Nanobody replacements against EF-hand calcium binding domain 2

The target was EF-hand calcium binding domain 2 from Percomorphaceae, possibly one domain of the full protein.

Target sequence: MAENTSTAVSDVHKKIKAAFEAFDYQSNSTVDVREIGTIVYSLGCFPSRTELHDFLTEVGEDHTGCVHLDRFLPAMTEVLMENRFPPVSEVTLLQAFEVLDKEKKGYLESEELTKYLTQEASNKIKQKNNK

Starting nanobody, numbered sequentially along the chain: QVQLVESGGGLVQPGGSLRLSCAASGIDIRGSSAGWYRQAPGKQRELVARSSRNGYTNYADSVKGRFTISRDNDKSTVYLQMNSLKPEDTAVYYCNIGYINGDRDDYWRSWGQGTQVTVSS

A model of the two together, with the target as the first chain:
């Protein structure tokens, strides 16, 4: 199966730069490496902990613990264009709920669901059930 | 036009090895990202191995230490060496090439047709 995709690179770069610049407090085209996860999530990507670690290793940080835009931009462009870290689907969230509720307790633990699931996904599950 | 053709799949016993090849035509793989994905029946396609345009490689946890992605730019070919194969590795394997064309403000991602790998006794 072969498919080709064409997308405007300049539009993607603008999104990435804007998200990066929100954390570039020194206005020197760097951000603290600890902020990169938040930047990635703000761009609509949801890597696992291992995936984020691998991404950070690919991008690299300098000796002061900062990531430079010149290294971040090309790597993040590939992430978006390859759709490497897609959001968790509703089907996946429902499957995870069913695993947690193996005994069909109908439970509970709405507090635990809040910890493990996004509020949006939880609301969608409740809305479907109230119909 | 870009075409990717995978080969090298087949039936192999557990613990065996295969080398997959992805011959690319119509595209220069120098400066491209490359990857191997696999899809088992009823599952989503998952990344197995990738090589960034700068040569940085990533592997799925399930294949680290067993699989190696490589390429030969002169032959326009991307490889996946698969060692210590397990039944869980059974899937159709697809290669993927991604290219960013800054001069045309464009990004292309092309996929091959897939090659079956079956690991069973």
């Amino acid at each position: 199966m072969a498919e080709n995709t064409s997308t405007a690179v300049s539009d993607v770069h603008k999104k990435i730069k804007a998200a990066f610049e929100a954390f570039d407090y020194q206005s020197n085209s760097t951000v603290d490496v600890r902020e990169i996860g938040t930047i990635v999530y703000s761009l609509g990507c949801f890597p696992s902990r291992t995936e984020l670690h691998d991404f950070l290793t690919e991008v690299g940080e300098d000796h002061t613990g900062c990531v430079h835009l010149d290294r971040f931009l090309p790597a993040m462009t590939e992430v978006l264009m390859e759709n490497r870290f897609p959001p968790v689907s509703e089907v996946t969230l429902l499957q995870a709920f069913e695993v947690l509720d193996k005994e069909k307790k109908g439970y509970l633990e709405s507090e635990e669901l809040t910890k493990y699931l996004t509020q949006e996904a939880s609301n969608k599950i409740k809305q479907k059930n109230n119909k | 036009q870009v075409q990717l053709v995978e080969s090298g799949g087949g039936l192999v016993q557990p613990g065996g090895s295969l080398r997959l090849s992805c011959a690319a035509s119509g595209i220069d793989i120098r400066g491209s990202s490359a990857g191997w994905y696999r899809q088992a029946p009823g599952k989503q396609r998952e990344l197995v191995a990738r090589s960034s345009r700068n040569g940085y490689t990533n592997y799925a946890d399930s294949v680290k230490g067993r699989f190696t992605i490589s390429r030969d730019n002169d032959k326009s070919t991307v490889y996946l060496q698969m060692n210590s194969l397990k039944p869980e590795d059974t899937a159709v394997y697809y290669c993927n090439i991604g290219y960013i064309n800054g001069d045309r403000d464009d990004y292309w991602r092309s996929w091959g047709q897939g090659t079956q790998v079956t690991v069973s006794s």

All structures and binding outcomes here are computed predictions, and none comes from an assay.

Round 1. Y56->R in the binder's CDR2 had a negative predicted effect. The tyrosine had rested against target T57 and E58. Arginine might seem a natural partner for that glutamate, but the variant could not be placed reliably on the target, and the starting design was kept.

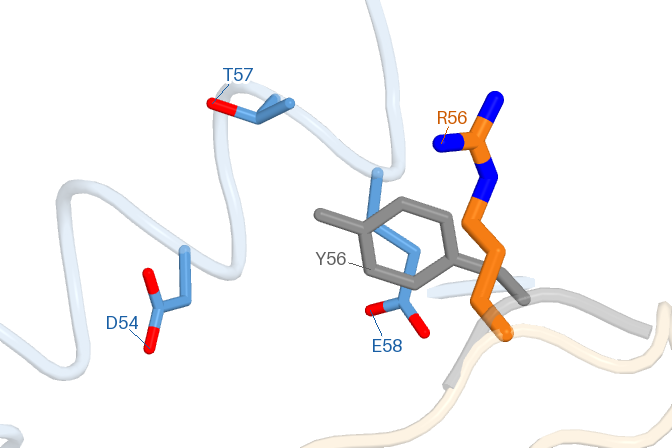
Y56->R near target D54, T57 and E58, with the old side chain gray, the new one orange and target residues blue. Here and below, any dashes link polar atoms that lie close in one sampled model; some don't hold up in repeat predictions, and the text doesn't count them.

Round 2. For I100->Y in CDR3, the predicted effect was positive, and the replacement was carried forward. Isoleucine had made no lasting contact, whereas the longer tyrosine grazed target H13, P74 and T77. Elsewhere, binder Y37, L47 and N58 gained contacts with target E82 or R84, while D105 and R109 lost some of theirs. The benefit may have come from this resettling as much as from the ring itself.

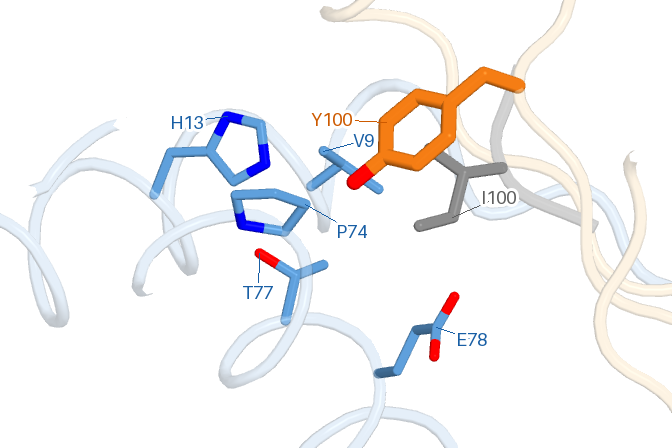
I100->Y with target V9, H13, P74, T77 and E78.

Round 3. S33->G/Y56->I, in CDR1 and CDR2, had a strongly negative predicted effect and was dropped. Serine had lightly touched target E78 and E82, and tyrosine had lain against target T57 and E58. No reliable pose emerged, and neither replacement could be blamed separately.

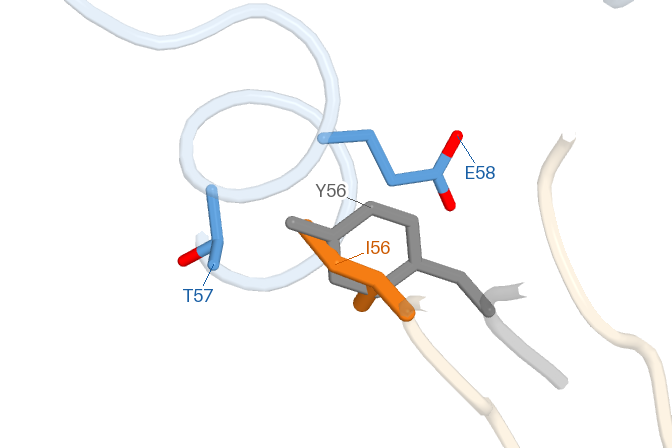
Y56->I beside target T57 and E58.

Round 4. The predicted effect of Y100->T was negative, so tyrosine stayed. Threonine lost the light contact with target H13, P74 and T77, and binder Y37 and L47 let go of target E82 and R84. Like the original isoleucine, this β-branched side chain was probably too short to reach.

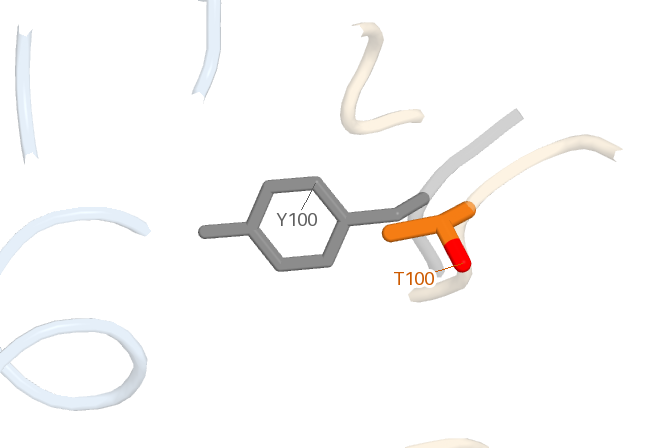
Y100->T, with the old binder laid onto the new pose and no target residue close enough to draw.

Round 5. S52->Y in CDR2 was neutral in predicted effect and was not adopted. Serine had lacked a steady partner, while tyrosine lay against target E78, E82 and R84 and hydrogen-bonded to the E82 backbone. However, the pose shifted. Binder S33 and R53 gained hydrogen bonds to target E78, but Y37 and L47 lost their contacts and R50 lost its salt bridge to target E58. Gains and losses apparently cancelled.

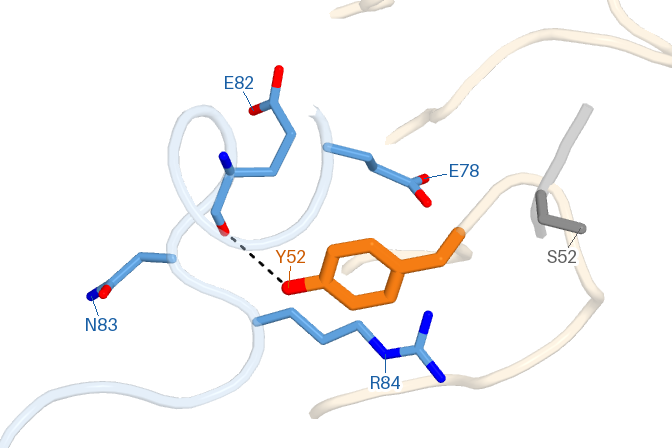
S52->Y among target E78, E82, N83 and R84.

Round 6. With S33->P/R50->F, the predicted effect was strongly negative, and the pair was discarded. R50 in CDR2 had formed salt bridges with target E58, E78 and E82, and S33 had sat near the latter two. The variant had no dependable pose. Removing both a hydroxyl and a positive charge may have suited this acidic patch poorly, and proline could also have distorted CDR1.

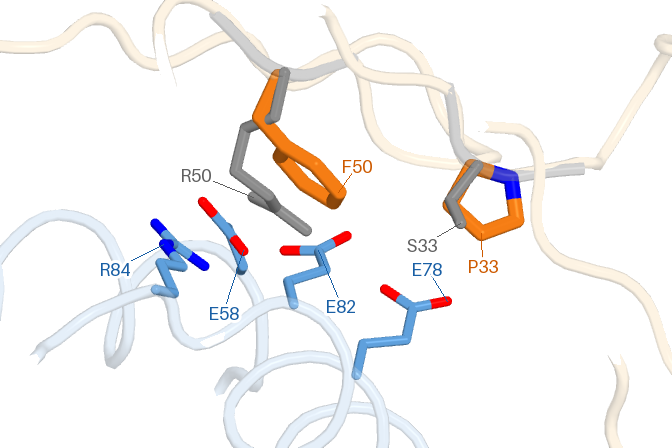
S33->P/R50->F laid onto the earlier design's pose, with target E58, E78, E82 and R84.

Round 7. S52->Y/D106->T produced a positive predicted effect and became the best design so far. In a shifted pose, Y52 again covered target E78, E82 and R84. In CDR3, T106 settled against target S6, which aspartate had only brushed, and framework R45 reached target A2. Since S52->Y alone had been neutral, D106->T made the difference, at least alongside Y52. Threonine favors extended backbones, which may suit a segment paired with the target's N-terminal strand.

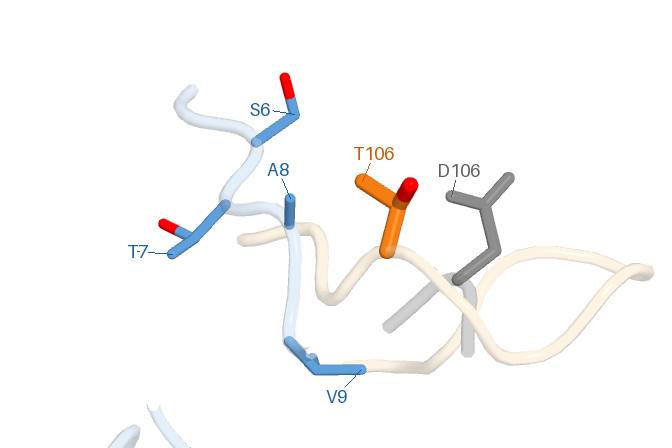
D106->T alongside target S6, T7, A8 and V9.

Round 8. Y56->R/R109->K had a large negative predicted effect and was set aside. R56 traded the tyrosine's packing against target D54 and R84 for a salt bridge to D54. In CDR3, K109 kept the salt bridge to target E82 and bonded to the target M81 backbone, but the backbone hydrogen bond with target T5 disappeared as the pose moved. Weaker strand pairing was a plausible cause, though the replacements were not separated.

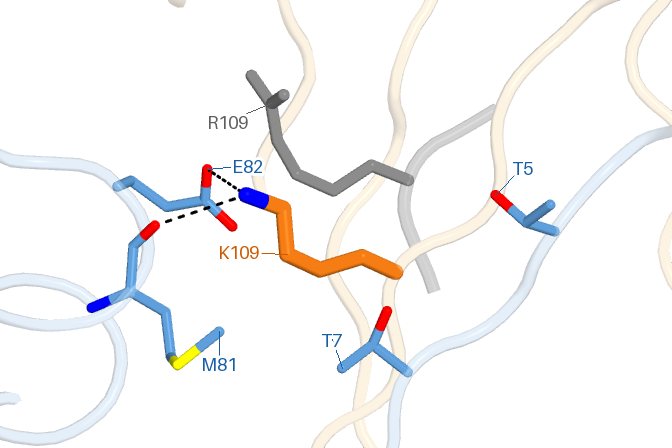
R109->K with target T5, T7, M81 and E82.

Round 9. The prediction for R50->T/R104->I was a negative effect, leaving the best design so far unchanged. T50 lost the arginine's packing and salt bridge with target E82. In CDR3, I104 only skimmed target V9 and H13, little more than arginine had done, and binder Y100 slipped off V9. Either replacement could have been responsible.

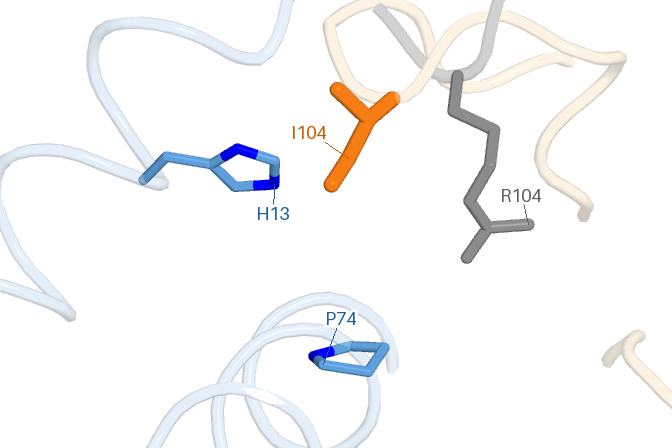
R104->I near target H13 and P74.

Round 10. R53->T/N54->S in CDR2 gave a positive predicted effect, and both were carried forward. R53 had scarcely reached target E78, whereas T53 nestled against it and hydrogen-bonded through both backbone and side chain. S54 kept the asparagine's packing against target E58 and added a hydrogen bond, and binder S33 gained one to E78. Short hydroxyl side chains seemed to fit these carboxylates well, although the credit belonged to the pair.

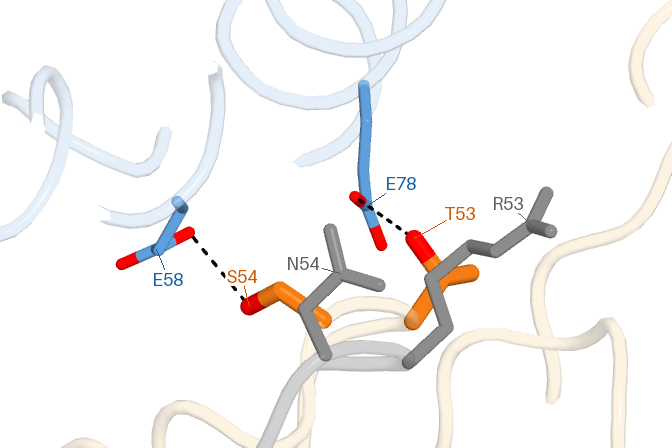
R53->T/N54->S facing target E58 and E78.

Round 11. Reverting with Y52->S had a negative predicted effect, so Y52 was retained. Its ring had lain against target E78 and R84, while serine only grazed target E58 and E78. Binder R50 regained salt bridges to those glutamates, evidently without compensating. The ring, neutral when first tried, appeared to matter once its surroundings had changed.

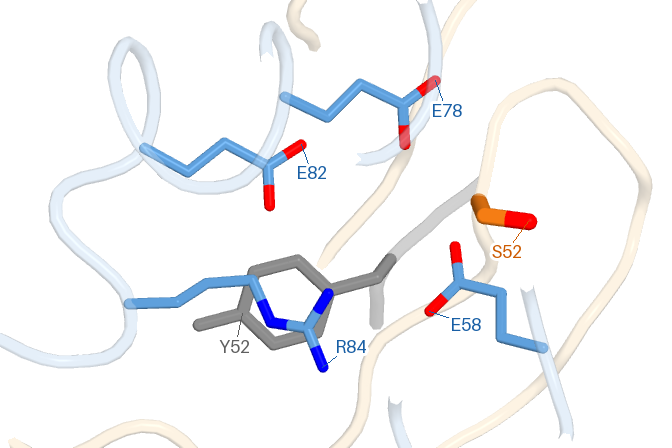
Y52->S with target E58, E78, E82 and R84.

Round 12. Y52->D/Y100->P was strongly negative in predicted effect and went no further. It removed the rings that had met target E78 and R84, and target V9, respectively, and no trustworthy pose remained. Aspartate among glutamates may have been repelled, and proline may have bent CDR3, but their shares were unknown.

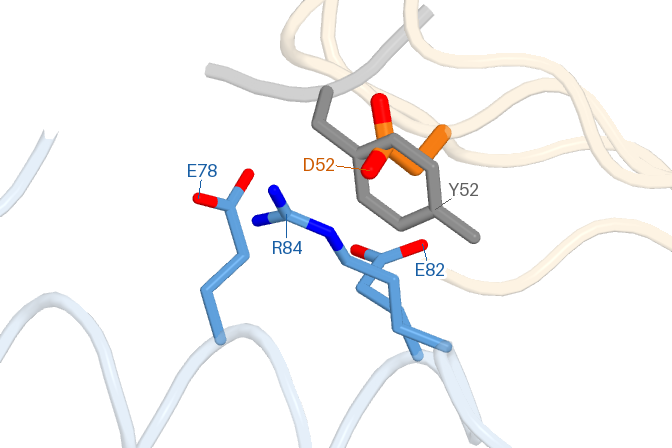
Y52->D near target E78, E82 and R84.

Round 13. Y56->R, tried on the current best design so far, had a neutral predicted effect, and tyrosine was kept. Arginine preserved the packing against target D54 and E58 and formed salt bridges with both. It also replaced the ring's contact with target R84 by a close approach of like charges, which may have offset the gain. The contrast with round 1 suggested that this position depends on the rest of the design.

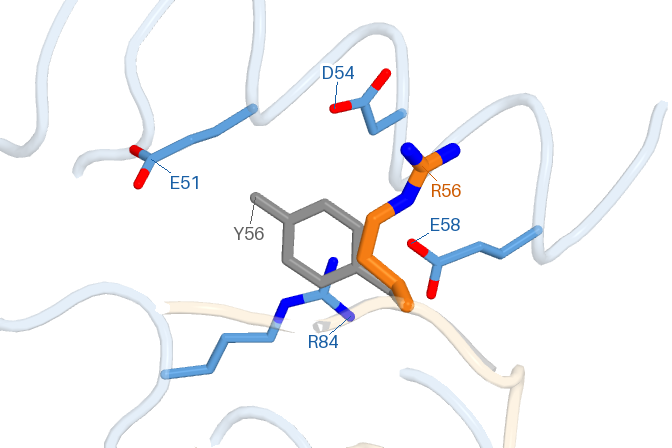
Y56->R with target E51, D54, E58 and R84.

Round 14. For S54->K/R109->L, the predicted effect was sharply negative, and neither was kept. S54 had hydrogen-bonded to target E58, while R109 had paired with the target T5 backbone and formed a salt bridge to target E82. The variant could not be positioned with confidence. Leucine cannot make that salt bridge and lysine may have been too long for the serine's place, but neither was tested alone.

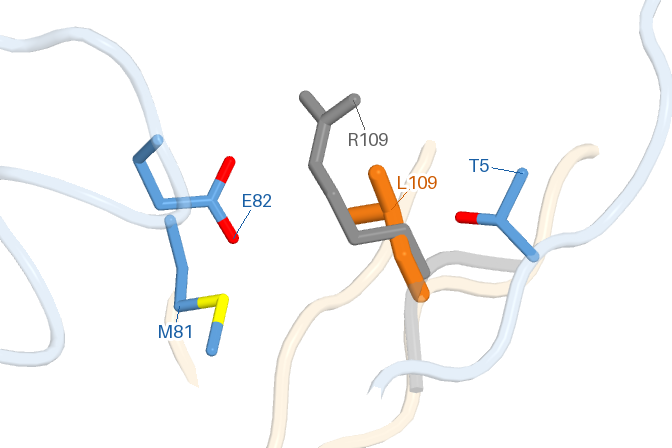
R109->L laid onto the earlier design's pose, with target T5, M81 and E82.

Round 15. R50->Q left predicted binding essentially unchanged and was not adopted. Glutamine gave up the salt bridge and close packing with target E82, keeping only a light touch. That bridge therefore seemed dispensable in this design, a caution against blaming earlier losses on the R50 charge alone.

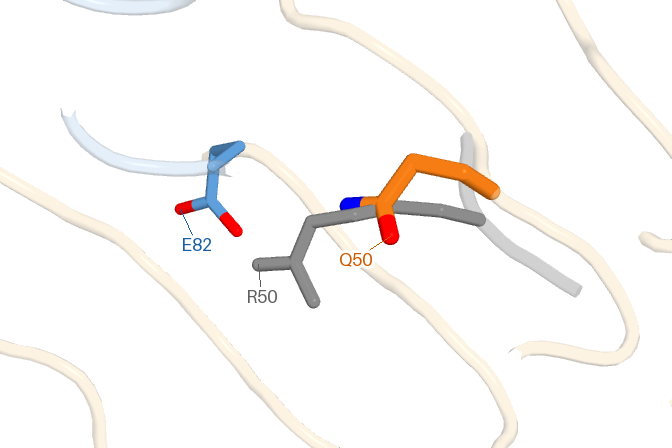
R50->Q beside target E82.

The best design overall came from round 10 and carried S52->Y/R53->T/N54->S/I100->Y/D106->T. Its predicted binding was far better than the starting design's, and its interface was modelled with confidence.

Final sequence: QVQLVESGGGLVQPGGSLRLSCAASGIDIRGSSAGWYRQAPGKQRELVARSYTSGYTNYADSVKGRFTISRDNDKSTVYLQMNSLKPEDTAVYYCNIGYYNGDRDTYWRSWGQGTQVTVSS

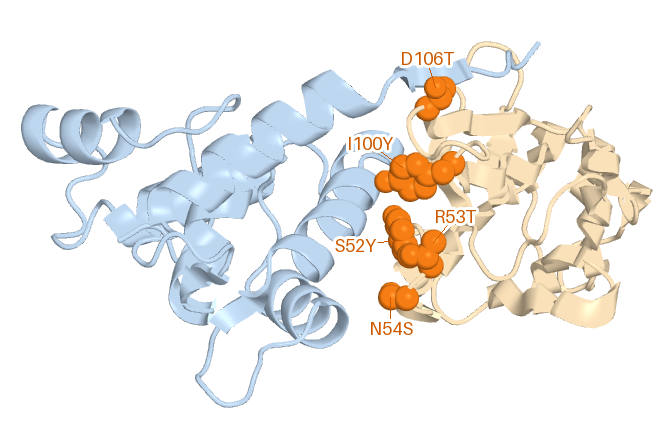
The whole final complex, with the target pale blue, the binder pale orange and side chains that differ from the start as orange spheres.

The predictions favor a binder that engages two parts of this target. Along the N-terminal strand, binder D105, Y107 and R109 make backbone hydrogen bonds with target V9, T7 and T5, and W111 extends the contact to target A2, E3 and N4. Threonine suits position 106, against target S6, and position 100 favors a tyrosine, which reaches target V9, over isoleucine or threonine.

On the acidic helical surface, the predictions favor small hydroxyl side chains at binder 33, 53 and 54, hydrogen-bonding to target E78 and E58, with tyrosines at 52 and 56 lying against the acidic residues and target R84. Binder R109 pairs with target E82 and is best kept, though it was only ever replaced alongside another change. Extra salt bridges are no assured gain: arginine at 56 was neutral at best, and glutamine could stand in at 50. The predictions argue against shrinking Y52 or Y100, and, less firmly because these came in pairs, against proline at 33 or 100, an acid at 52, and hydrophobic residues at 50 or 109.